# Fitting a nanobody to a protein-tyrosine-phosphatase

Charged side chains are costly to pull out of water, while nonpolar ones favor burial, and this site on a gammaproteobacterial protein-tyrosine-phosphatase presents both side by side. A nanobody has to accommodate that mixture across helices, strands and loops. All structures and outcomes described here come from computation, not from measurement.

Target sequence: MQIQSVLCVCTGNICRSPLAEGLIQRDAPTMKVASAGIGAVVGGKMPVPAAAIAEREGLALDAHRGQQVTRPMLQSFELVLVMEAAQKDWLCTQFPESRGRIFLASHWTGGEDIIDPYRLSDDIFESAYAEIDKGVAQWLARLQPAGTGKHGTG

Starting nanobody: QVQLVESGGGLVQAGGSLRLSCTASGRTSSIFTMAWFRQAPGKEREFLATVMWSLGLTYYMDSVKGRFTISRDKGKNTVYLQMDSLKPEDTAVYYCTALLVGDLDKEYWGQGTQVTVSS

Residues are numbered sequentially along each chain, not by an antibody scheme. Each round makes one substitution in the current lead, the best design so far.

1. What does L99R do in the binder's CDR3? Predicted affinity rises sharply, and this variant becomes the current lead. Leucine has no steady partner, whereas arginine just reaches target Q75 and E97. Attraction to the acidic E97 may explain the gain, which comes despite the loss of a hydrogen bond from the backbone of binder G102 to target E78.

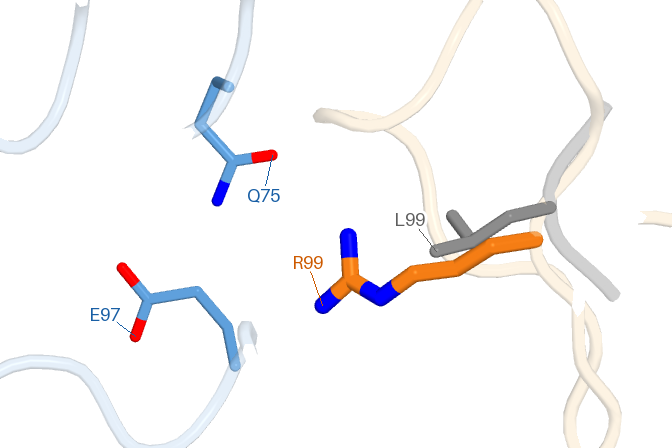
L99R is shown with target Q75 and E97, the old side chain in gray, the new one in orange and target residues in blue. The close-ups each come from a single predicted structure, whose polar contacts are dashed; the text counts only contacts that most of the models share.

2. How does Y59R fare in CDR2? It brings a steep fall in predicted affinity, so tyrosine stays. The ring rests against target K88, C92 and R99, while the arginine variant cannot be placed reliably. A positive charge beside two basic residues is plausibly a poor exchange for aromatic packing.

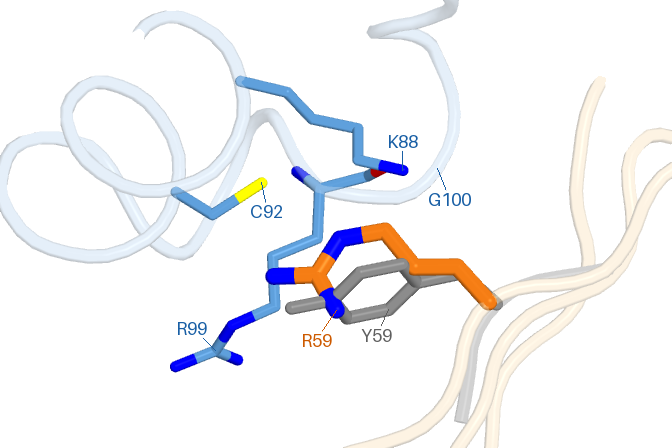
Y59R is shown with target K88, C92, R99 and G100.

3. What follows from D105L in CDR3? Predicted affinity falls, and the substitution is dropped. Both aspartate and leucine lie against target Q75, so the contacts alone do not explain it. A bulky nonpolar group may be ill suited to this polar neighbor.

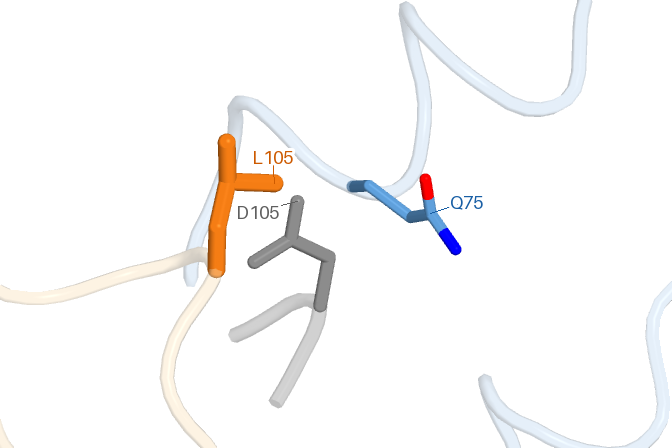
D105L is shown beside target Q75.

4. And D105S, at the same position? Predicted affinity rises, and serine joins the current lead. It only grazes target Q75, where aspartate packs more closely. Since leucine also removes the charge, the benefit probably involves being small and polar as well as neutral.

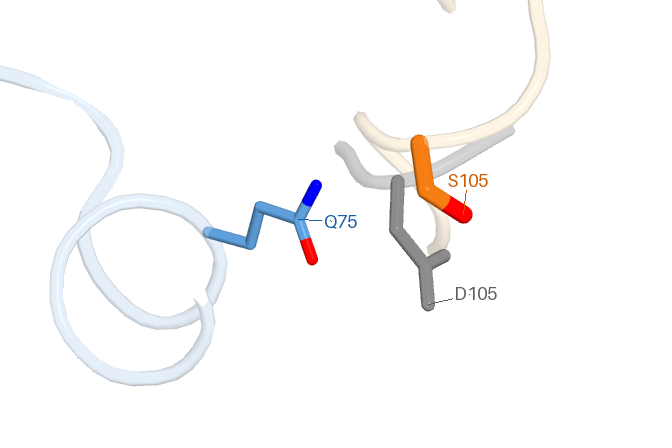
D105S is shown beside target Q75.

5. What happens with T50W in CDR2? Predicted affinity falls sharply, so threonine is kept. It sits lightly against target R99 and G100, and with tryptophan no dependable binding arrangement emerges. There is probably too little room for the large indole ring.

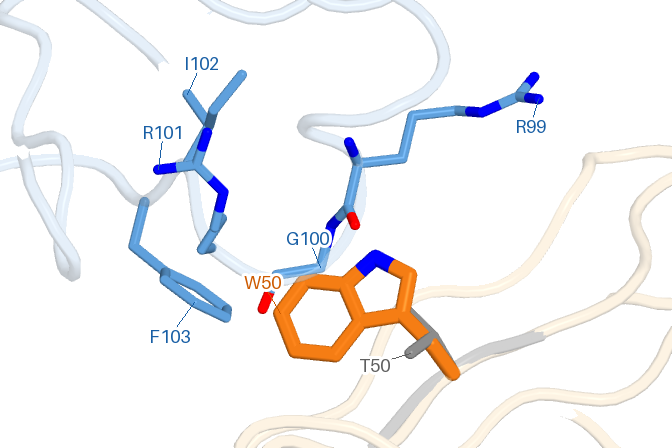
T50W is laid onto the earlier design's pose, with target R99 through F103.

6. What is the effect of L57G in CDR2? The fall in predicted affinity is large, and leucine remains. It nestles among target F103, H107, W108 and W139, whereas the glycine variant has no trustworthy placement. Removing the side chain likely leaves this aromatic patch uncovered and may also loosen the loop.

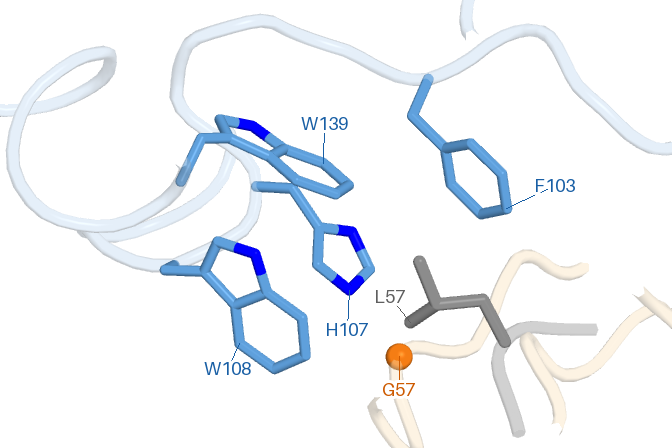
L57G is shown with target F103, H107, W108 and W139.

7. How does CDR1 respond to I31Y? Predicted affinity falls, leaving the current lead unchanged. Isoleucine brushes target M1, but tyrosine finds no lasting contact. Binder Y59, M61 and V101 gain contacts with target G100, R99 and Q2 respectively, while binder L104 loses target R101. The losses may outweigh the gains, though their separate effects are unknown.

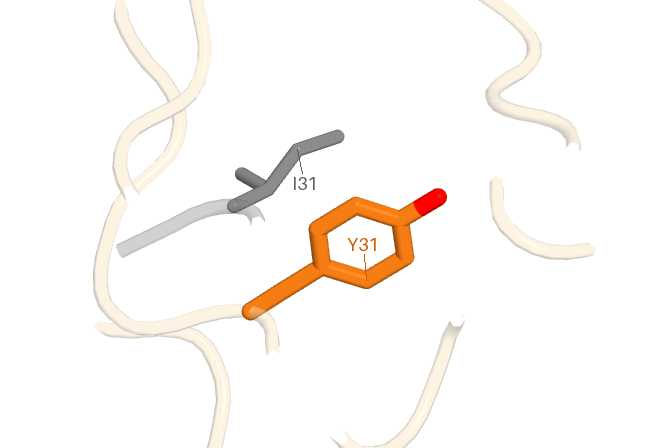
I31Y is shown with no target residue close enough to be drawn.

8. What about F32M, next door? With this substitution predicted affinity rises, and it is carried forward. Methionine keeps the ring's contacts with target I3, E78 and R101 but gives up M1. Binder T33 now meets target G100, and binder V101 meets target E78, suggesting that a flexible side chain lets the surrounding loops settle closer.

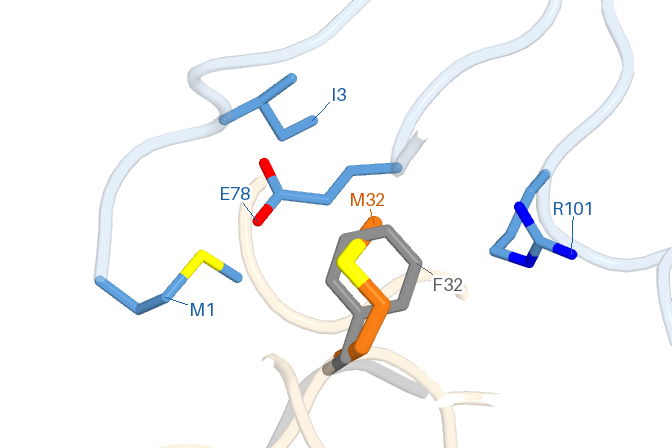
F32M is shown with target M1, I3, E78 and R101.

9. What comes of L57I in CDR2? Predicted affinity falls steeply, and leucine is retained. Isoleucine touches the same target residues, F103, H107, W108 and W139, and binder S105 even gains a backbone hydrogen bond to target Q75. These contacts do not explain the loss. Branching nearer the backbone may spoil the detailed fit.

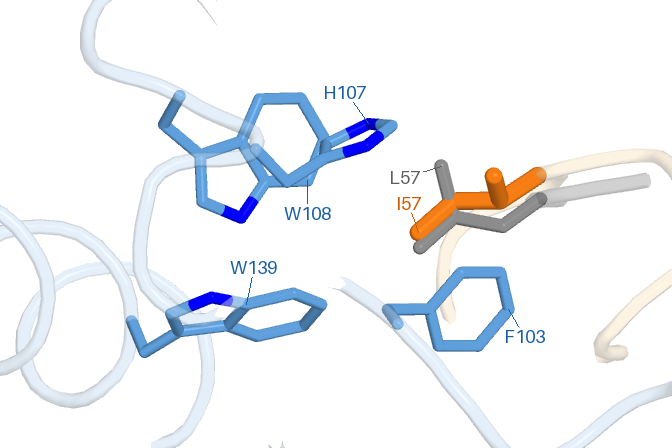
L57I is shown with target F103, H107, W108 and W139.

10. Where does T33S in CDR1 take the design? Predicted affinity falls a long way, so threonine stays. It lies against target G100 and R101, and serine holds neither contact. Threonine's extra methyl group appears to supply packing that a new contact between binder L104 and target E78 cannot replace.

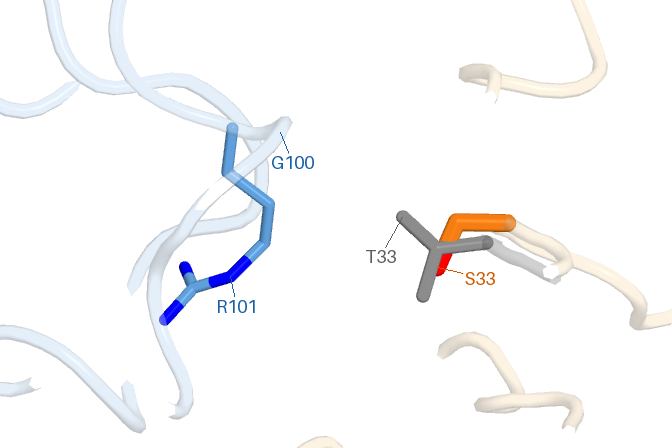
T33S is shown with target G100 and R101.

11. What does V101W do in CDR3? Predicted affinity stays about level, and the current lead keeps valine. Tryptophan retains target M1 and E78 and adds S76 and F77, while binder M32 trades target I3 for M1. That shift may offset any benefit from the broader contact.

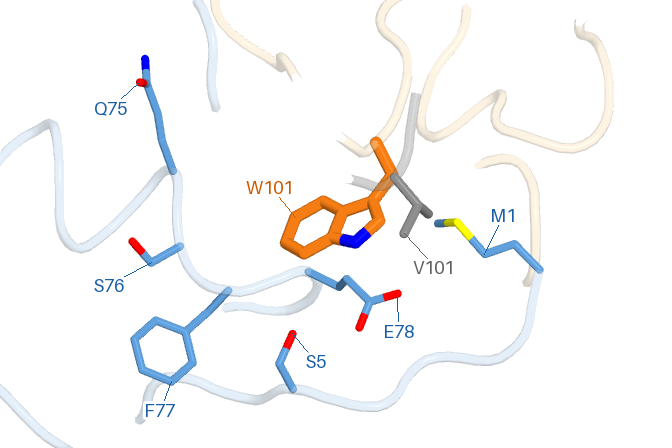
V101W is shown with target residues including M1, S76, F77 and E78.

12. How does S54I fare in CDR2? There is little change in predicted affinity, and serine remains. It skims target M1 and I3, whereas isoleucine presses against M1, Q2 and I3. Chain ends are often mobile, which may be why extra packing here earns so little.

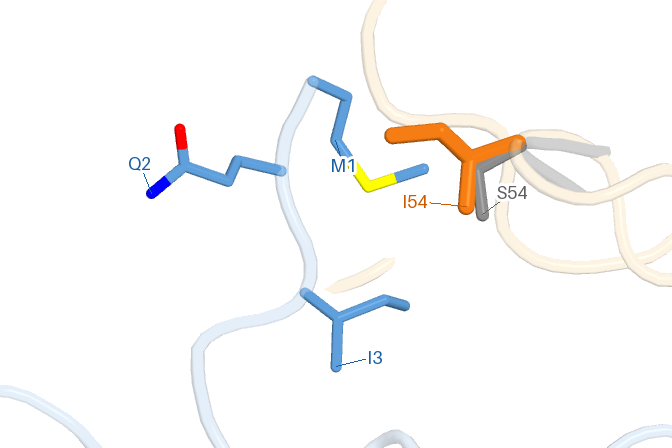
S54I is shown with target M1, Q2 and I3.

13. What follows from Y59W in CDR2? Predicted affinity falls, so the substitution is set aside. Tryptophan keeps tyrosine's contacts with target C92 and R99 but loses K88. Together with the arginine result, this suggests that the site prefers an uncharged ring of tyrosine's shape.

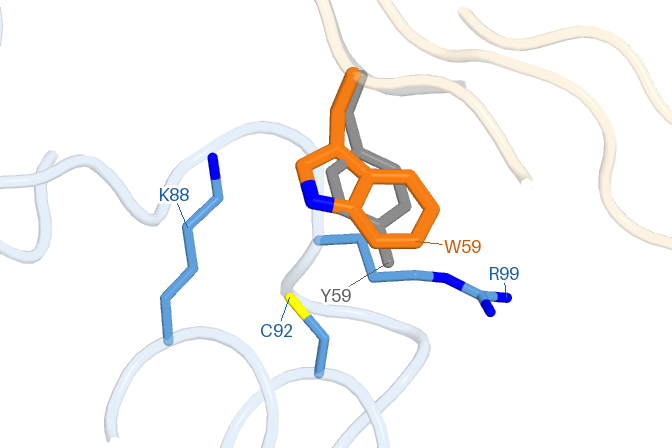
Y59W is shown with target K88, C92 and R99.

14. What happens with L104Q in CDR3? A large fall in predicted affinity keeps leucine in the current lead. Glutamine exchanges leucine's packing against target R101 for a hydrogen bond to the backbone of target F77. One bond probably cannot repay both the lost packing and the cost of taking an amide out of water.

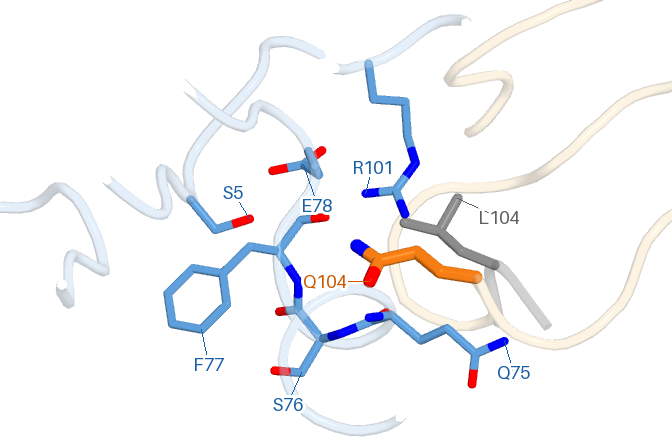
L104Q is shown with target residues including F77, E78 and R101.

15. What is the effect of M32K in CDR1? Predicted affinity falls sharply, and methionine stays. Of its target partners I3, E78 and R101, lysine keeps only E78, and binder V101 loses its own contact with that glutamate. Despite the nearby acid, a positive charge seems unwelcome beside the target's nonpolar I3 and basic R101.

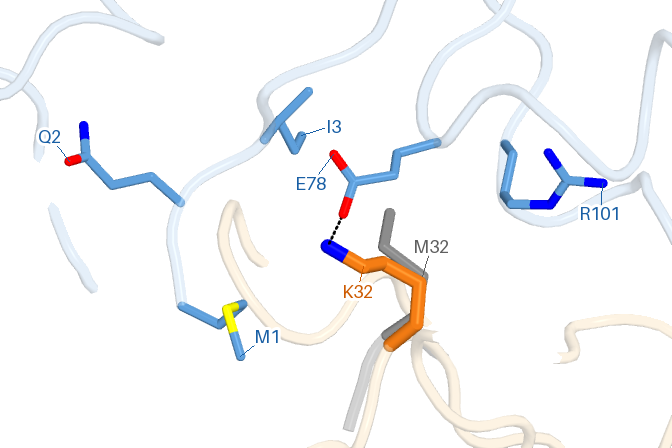
M32K is shown with target residues including I3, E78 and R101.

16. How does CDR3 respond to V101P? Predicted affinity falls, and valine is kept. Both residues contact target M1 and E78, but with proline, binder M32 loses target R101. Proline's constrained backbone may reshape the loop enough to disturb neighboring CDR1.

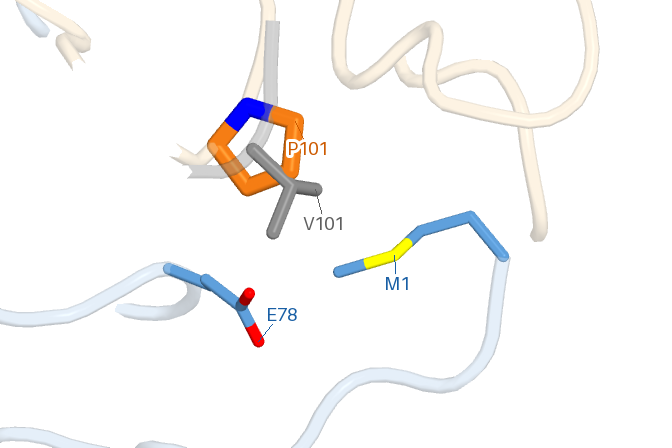
V101P is shown with target M1 and E78.

The best design overall carries L99R, D105S and F32M. Its predicted affinity is far above that of the starting nanobody, and its interface is modelled with confidence.

Final nanobody: QVQLVESGGGLVQAGGSLRLSCTASGRTSSIMTMAWFRQAPGKEREFLATVMWSLGLTYYMDSVKGRFTISRDKGKNTVYLQMDSLKPEDTAVYYCTARLVGDLSKEYWGQGTQVTVSS

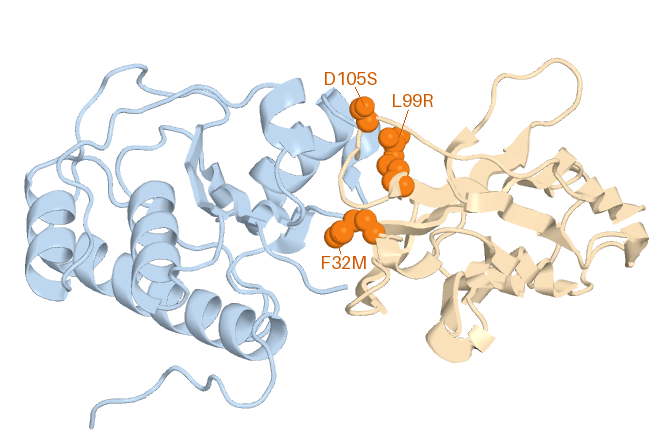
The whole final complex is shown with the target in pale blue, the binder in pale orange and the side chains that differ from the start as orange spheres.

Against this target, the predictions favor closely fitted packing from all three binder loops. In CDR2, they call for leucine at 57 against target F103, H107, W108 and W139, tyrosine at 59 against target K88, C92 and R99, and a compact residue such as threonine at 50. In CDR1, they prefer flexible, uncharged methionine at 32 and threonine at 33, both touching target R101. In CDR3, they favor leucine at 104 on that same arginine, a positive side chain at 99 near target E97, and small, polar serine at 105.

The predictions argue against positive charge at binder positions 32 and 59, larger rings at 31, 50 and 59, glutamine at 104, leucine at 105 and proline at 101. Extra contact from larger side chains at 54 or 101 leaves predicted affinity about the same, while seemingly conservative substitutions at 33 and 57 lower it greatly.